Interviewer: The target is a putative ModE-family transcriptional regulator from Desulfococcaceae, possibly just one domain of it: MEKDKPIQWRLRSKIWLEVEGRPVMGEGRMAMLQAIYRHGSIIEASRETGIPYRKMRGAIRDMEKIIGRPLVHAYRGGDDGGGAVLTADALSLIDSFKKFSSDVQKEAGVRL

The starting nanobody, numbered sequentially along its chain, is: EVQLVESGGGLVQAGGSLRLSCVASGINFENSGNAWYRQPPGNERDWVATINKKGTEYADSVKGRFTVSRDNAKNTLYLQMNSLEPEDTATYYCWDVDEVIWGQGTLVTVSS

Designer: All structures and outcomes here are computed predictions, with no laboratory measurement behind them.

Interviewer: After F29L, how well does the nanobody bind?

Designer: Probably better than before. Neither phenylalanine nor leucine at this CDR1 position keeps steady contact with the target, but the backbone of the binder's Asp98 gains a hydrogen bond to the target's Gln34, so the effect may be indirect. This mutant becomes the best design so far.

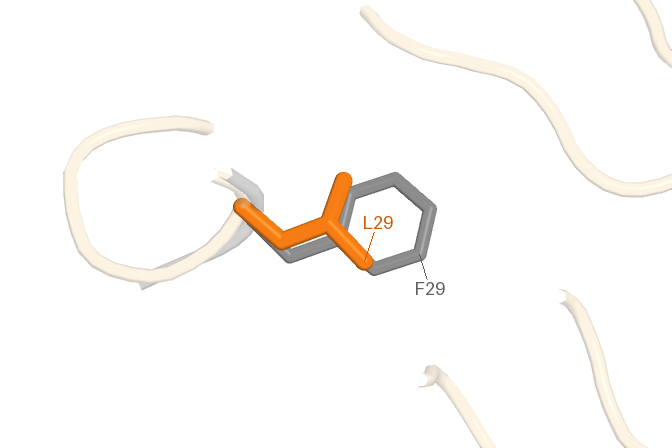
F29L, with no target residue close enough to draw; close-ups show old side chains in gray, new ones in orange and target residues in blue. Only one of the repeated predictions is pictured each time, with dashes for its possible hydrogen bonds; some don't hold up in repeat predictions, and the text doesn't count them.

Interviewer: Does V100F make the binder stickier?

Designer: No, it is predicted to be far less sticky. Val100 in CDR3 nestles against the target's Ile94, Asp95 and Lys98, whereas the phenylalanine mutant has no reliable placement. The ring may be too large for that stretch of helix. Valine stays.

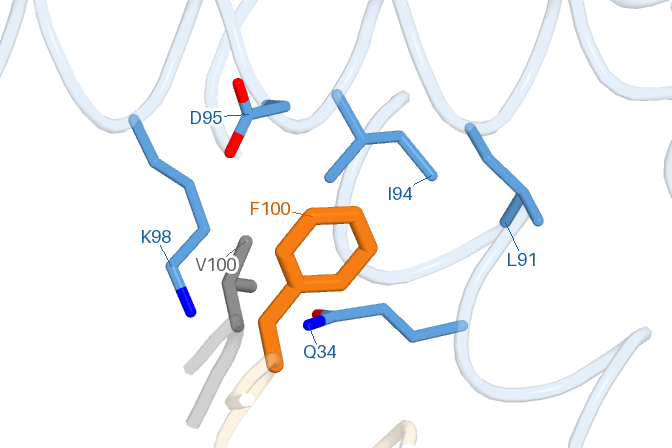
V100F beside the target's Gln34, Leu91, Ile94, Asp95 and Lys98.

Interviewer: Does combining S32T and E99Y gain or lose affinity?

Designer: It loses predicted affinity, so neither is kept. Position 32 in CDR1 only grazes the target's Arg38 before and after, as position 99 in CDR3 does the target's Lys98. These contacts neither explain the loss nor single out a replacement.

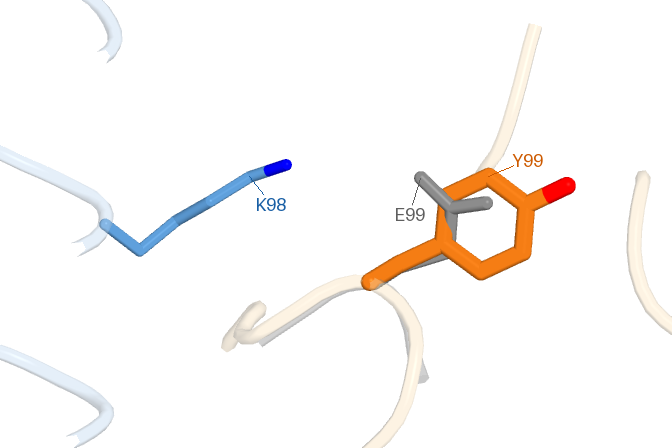
E99Y beside the target's Lys98.

Interviewer: Which binds more tightly, the K53W mutant or the best design so far?

Designer: The best design so far, by a wide predicted margin. Lys53 in CDR2 lies against the target's Arg38 and His39, with a backbone-to-backbone hydrogen bond to Arg38. Tryptophan preserves all of that, so the contacts leave the drop unexplained. Its bulk or the missing charge could matter.

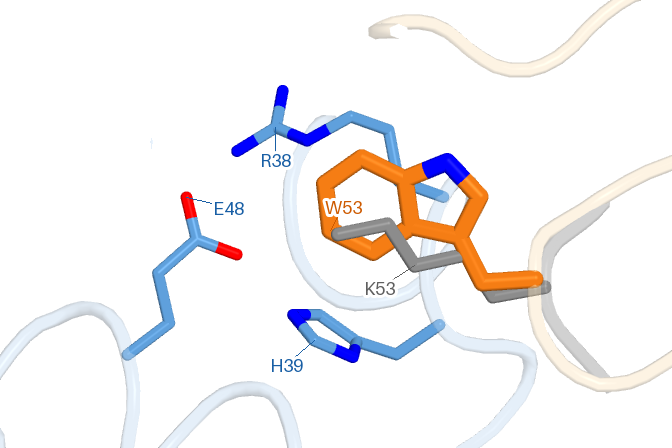
K53W with the target's Arg38, His39 and Glu48.

Interviewer: If we swap in V97M, does the binder hold on any differently?

Designer: Yes, its predicted hold is much weaker. Val97 in CDR3 rests against the target's Gln34 and Tyr37, and its backbone hydrogen-bonds to Gln34. Methionine does the same and also reaches the target's Ile94, but the neighbouring Asp98 loses its backbone bond to Gln34. The longer side chain may nudge the loop out of position, so valine stays.

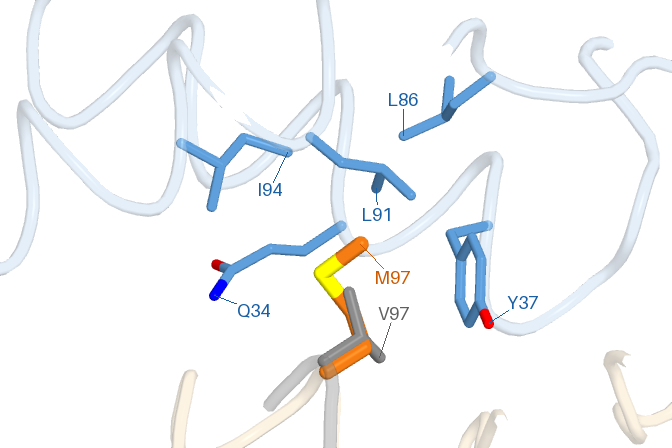
V97M among the target's Gln34, Tyr37, Leu86, Leu91 and Ile94.

Interviewer: How well does it bind with S32D and E99S together?

Designer: Probably far less well, and both are dropped. The binder's Ser32 and Glu99 only brush the target's Arg38 and Lys98, respectively, yet this mutant yields no dependable complex. Such light contacts do not account for that.

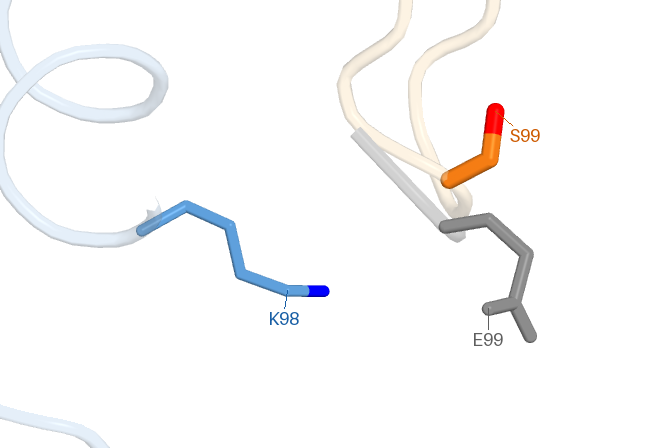
E99S near the target's Lys98.

Interviewer: Is the N52S mutant stickier?

Designer: No, much less sticky in the prediction. Asn52 in CDR2 hydrogen-bonds to the backbone of the target's Tyr37 and leans on Arg38. The shorter serine bonds to the backbone of His39 instead. The binder's Ala35 gains a backbone bond to the target's Tyr37, but Thr50 loses its bond to that tyrosine, and Asp98 its backbone bond to Gln34. Asparagine stays; its reach seems to keep this network aligned.

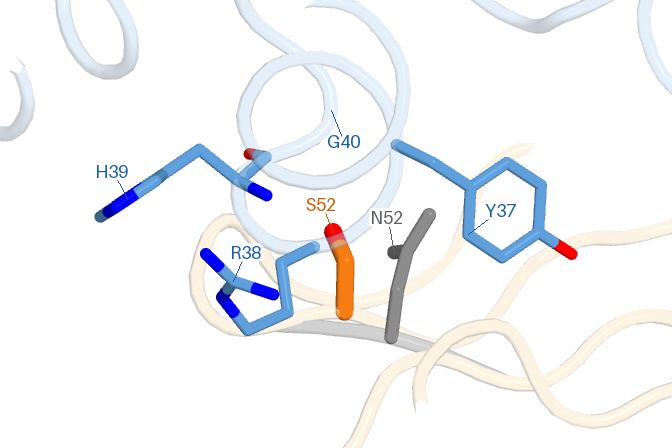
N52S beside the target's Tyr37, Arg38, His39 and Gly40.

Interviewer: Does S32D alone gain or lose affinity?

Designer: It is predicted to lose affinity. An aspartate near the target's Arg38 might sound attractive, but like serine it merely skims that residue and forms no salt bridge. The cause of the loss is unclear, and serine stays. The drop is smaller than with E99S included, suggesting that E99S adds harm in that pair.

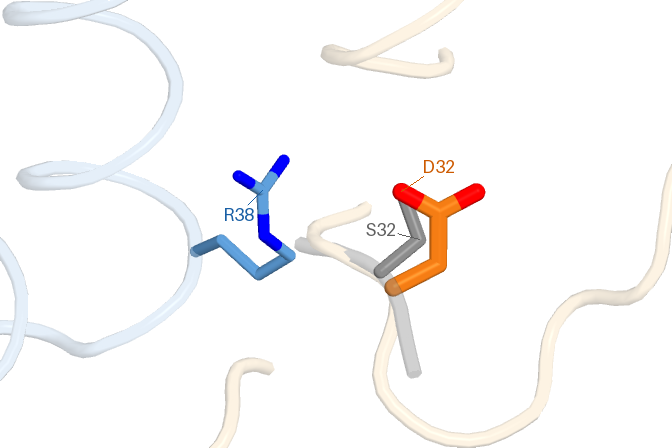
S32D near the target's Arg38.

Interviewer: Between the K54T mutant and the best design so far, which binds more tightly?

Designer: The best design so far is predicted to. Lys54 in CDR2 extends across the target's Gly40 and Gly83, hydrogen-bonds to the backbone of Gly82 and forms a salt bridge with Asp80. Threonine trades these for contact with His39 and a bond to its backbone. It apparently lacks the length and positive charge that suit the acidic, glycine-rich loop.

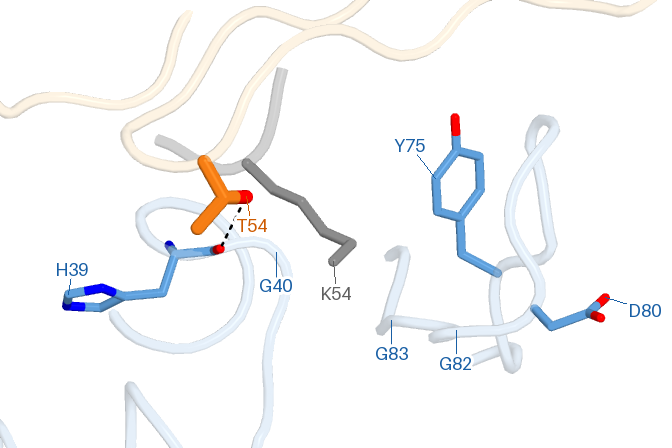
K54T with the target's His39, Gly40, Tyr75, Asp80, Gly82 and Gly83.

Interviewer: With V97A and D98A together, does the hold change?

Designer: Yes, the modelled hold weakens sharply, so both are discarded. The binder's Val97 covers the target's Gln34 and Tyr37, while Asp98 lies along Arg38 and forms a salt bridge with it. With alanines, no convincing arrangement emerges. Trimming both side chains plausibly removes too much support, though their shares cannot be separated.

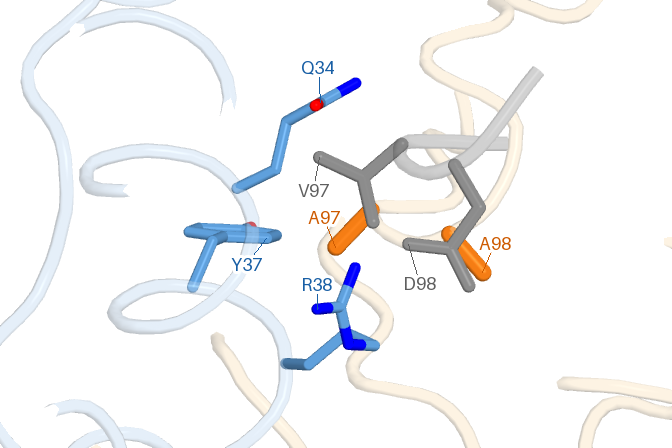
V97A and D98A facing the target's Gln34, Tyr37 and Arg38.

Interviewer: After N52G and W95F, how well does it bind?

Designer: Probably less well, and neither is retained. Glycine gives up Asn52's contacts with the target's Tyr37 and Arg38. In CDR3, Phe95 meets the target's Tyr37 and Leu91 as tryptophan does, adding a backbone bond to that tyrosine. The binder also shifts: its own Tyr37 reaches the target's Leu86 and Ala88, and its Glu44 pairs with Arg69, while its Asn34 and Thr50 lose their hydrogen bonds to the target's Tyr37. The new contacts do not seem to compensate, and either replacement could be responsible.

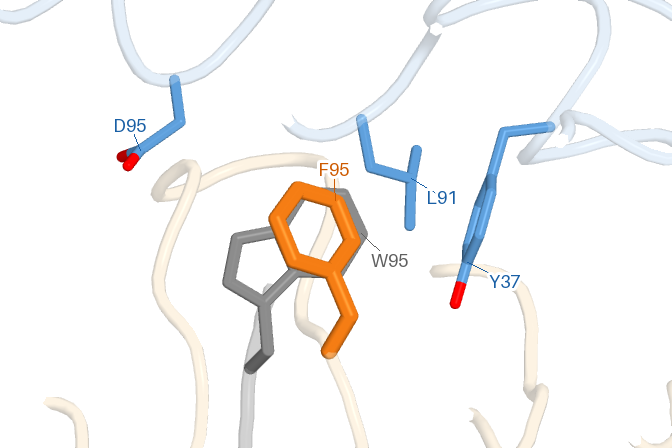
W95F beside the target's Tyr37, Leu91 and Asp95.

Interviewer: Do S32T and V97L together make it stickier?

Designer: No, far less sticky by prediction, and the pair is set aside. The binder's Ser32 is marginal to the target's Arg38, while Val97 sits directly against Gln34 and Tyr37. The mutant's placement is too uncertain to read new contacts from, or to blame either replacement.

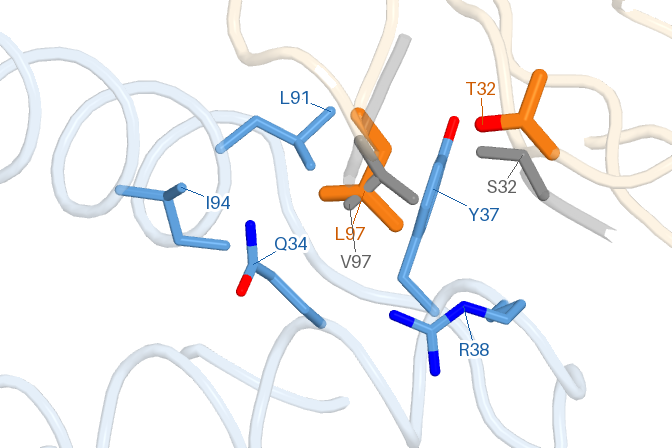
V97L and S32T with the target's Gln34, Tyr37, Arg38, Leu91 and Ile94.

Interviewer: And does V97L by itself gain or lose affinity?

Designer: It loses a great deal of predicted affinity, again with no trustworthy complex, so leucine is enough to cause such a drop. Together with the methionine result, this suggests that the spot against the target's Gln34 and Tyr37 needs valine's compact shape as well as its hydrophobicity. Valine remains.

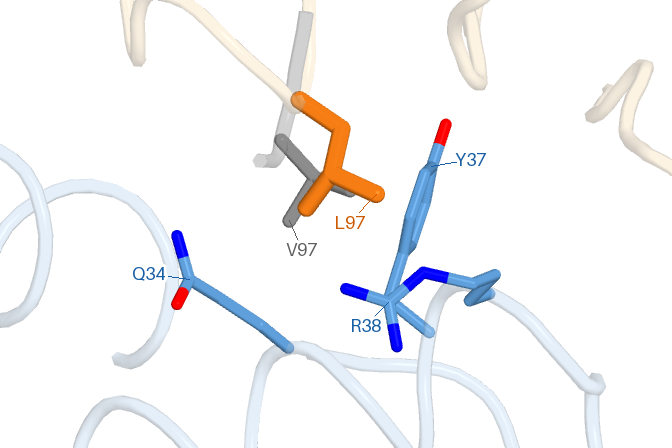
V97L beside the target's Gln34, Tyr37 and Arg38.

Interviewer: Which binds more tightly, the D98T mutant or the best design so far?

Designer: The mutant is predicted to, and it becomes the best design so far. Thr98 keeps the backbone bond to the target's Gln34 and exchanges aspartate's salt bridge with Arg38 for a hydrogen bond. So the charge is dispensable here. A neutral hydroxyl may cost less to strip of water, or threonine's branching may steady CDR3.

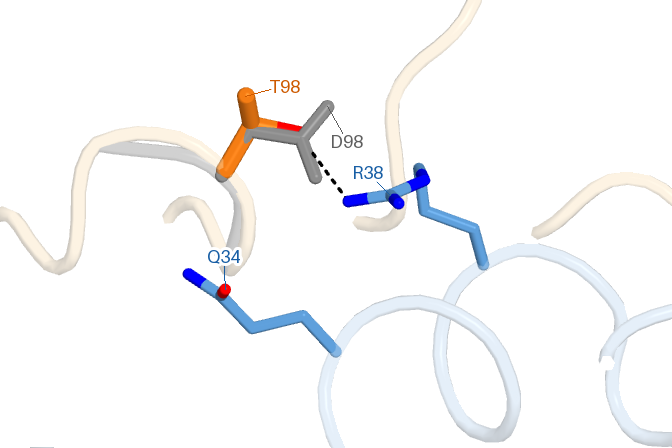
D98T with the target's Gln34 and Arg38.

Interviewer: If we swap in G55F and E57L, does it hold on any differently?

Designer: Yes, it is expected to hold on better. In CDR2, Gly55 has no lasting target contact and Glu57 only skirts the target's Tyr75. Now Phe55 lies against Gly40, Tyr75 and Val85, Leu57 meets Val85, and Lys54 rests against Asp80. Covering that largely nonpolar patch is a plausible reason, though neither replacement can take sole credit. Both join the best design so far.

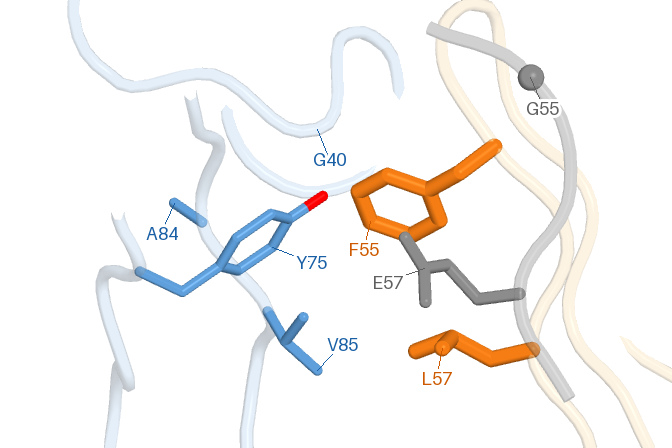
G55F and E57L beside the target's Gly40, Tyr75, Ala84 and Val85.

Interviewer: After E99Y alone, how well does this binder bind?

Designer: Probably about as well as before, so glutamate stays. Either residue hydrogen-bonds to the target's Lys98 through its own backbone, which may explain the tolerance. That hints at S32T as the cause of the earlier pair's loss, although the design has changed since.

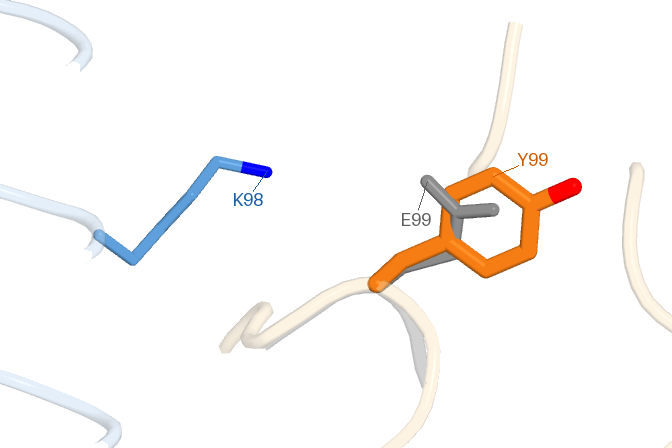
E99Y next to the target's Lys98.

Interviewer: Does V100R make it stickier?

Designer: No, it is predicted to be far less sticky and is not kept. Arginine forms a salt bridge with the target's Asp95 and touches Leu91, but valine's fit against Ile94 and Lys98 is gone, and the binder sits differently. As with phenylalanine, a large side chain seems hard to accommodate.

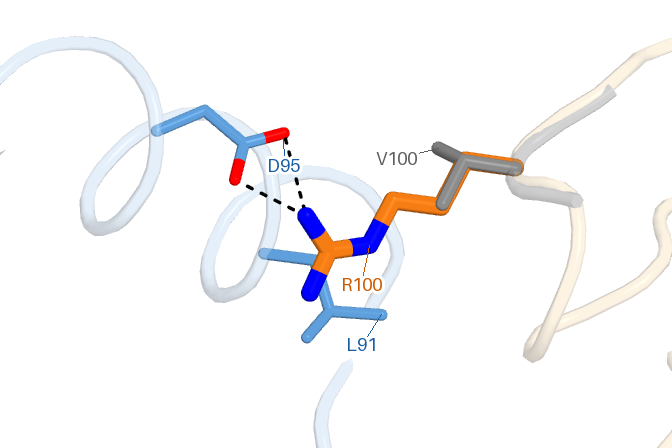
V100R, with the old binder laid onto the new pose, near the target's Leu91 and Asp95.

Interviewer: Which design is best overall?

Designer: The one carrying F29L, G55F, E57L and D98T, which has a confidently modelled interface and is predicted to bind far better than the start: EVQLVESGGGLVQAGGSLRLSCVASGINLENSGNAWYRQPPGNERDWVATINKKFTLYADSVKGRFTVSRDNAKNTLYLQMNSLEPEDTATYYCWDVTEVIWGQGTLVTVSS

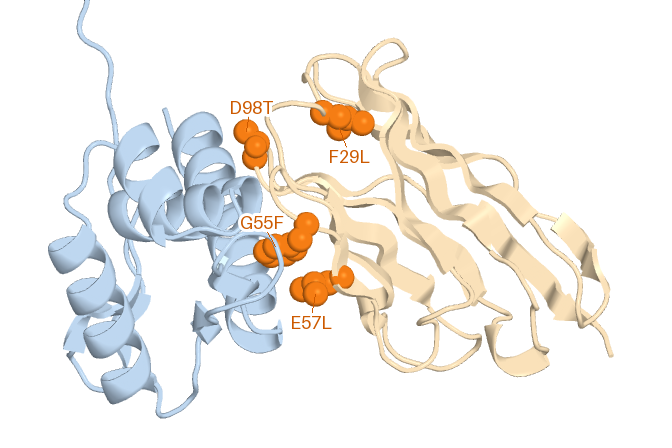
The whole final complex, with the target pale blue, the binder pale orange and side chains that differ from the start as orange spheres.

Interviewer: What does this target want from a binder?

Designer: The predictions favor a close fit around the target's Gln34, Tyr37 and Arg38. The binder's Asn34, Thr50, Asn52, Lys53 and Thr98 supply hydrogen bonds there, while compact Val97 and aromatic Trp95 lie against the tyrosine. On the target's other helix, they favor small, hydrophobic Val100 by Ile94, Asp95 and Lys98, with the binder's Trp95 and framework Trp102 bonding to Asp95.

In CDR2, they favor long, positive Lys54 toward the target's Asp80 loop, and the hydrophobic pair Phe55 and Leu57 over Val85. At the binder's edges, leucine is preferred at 29 and serine at 32, while 99 accepts glutamate or tyrosine.

They disfavor enlarging the binder's residues 53, 97 or 100, shortening 52 or 54, and adding a salt bridge at the expense of a snug fit.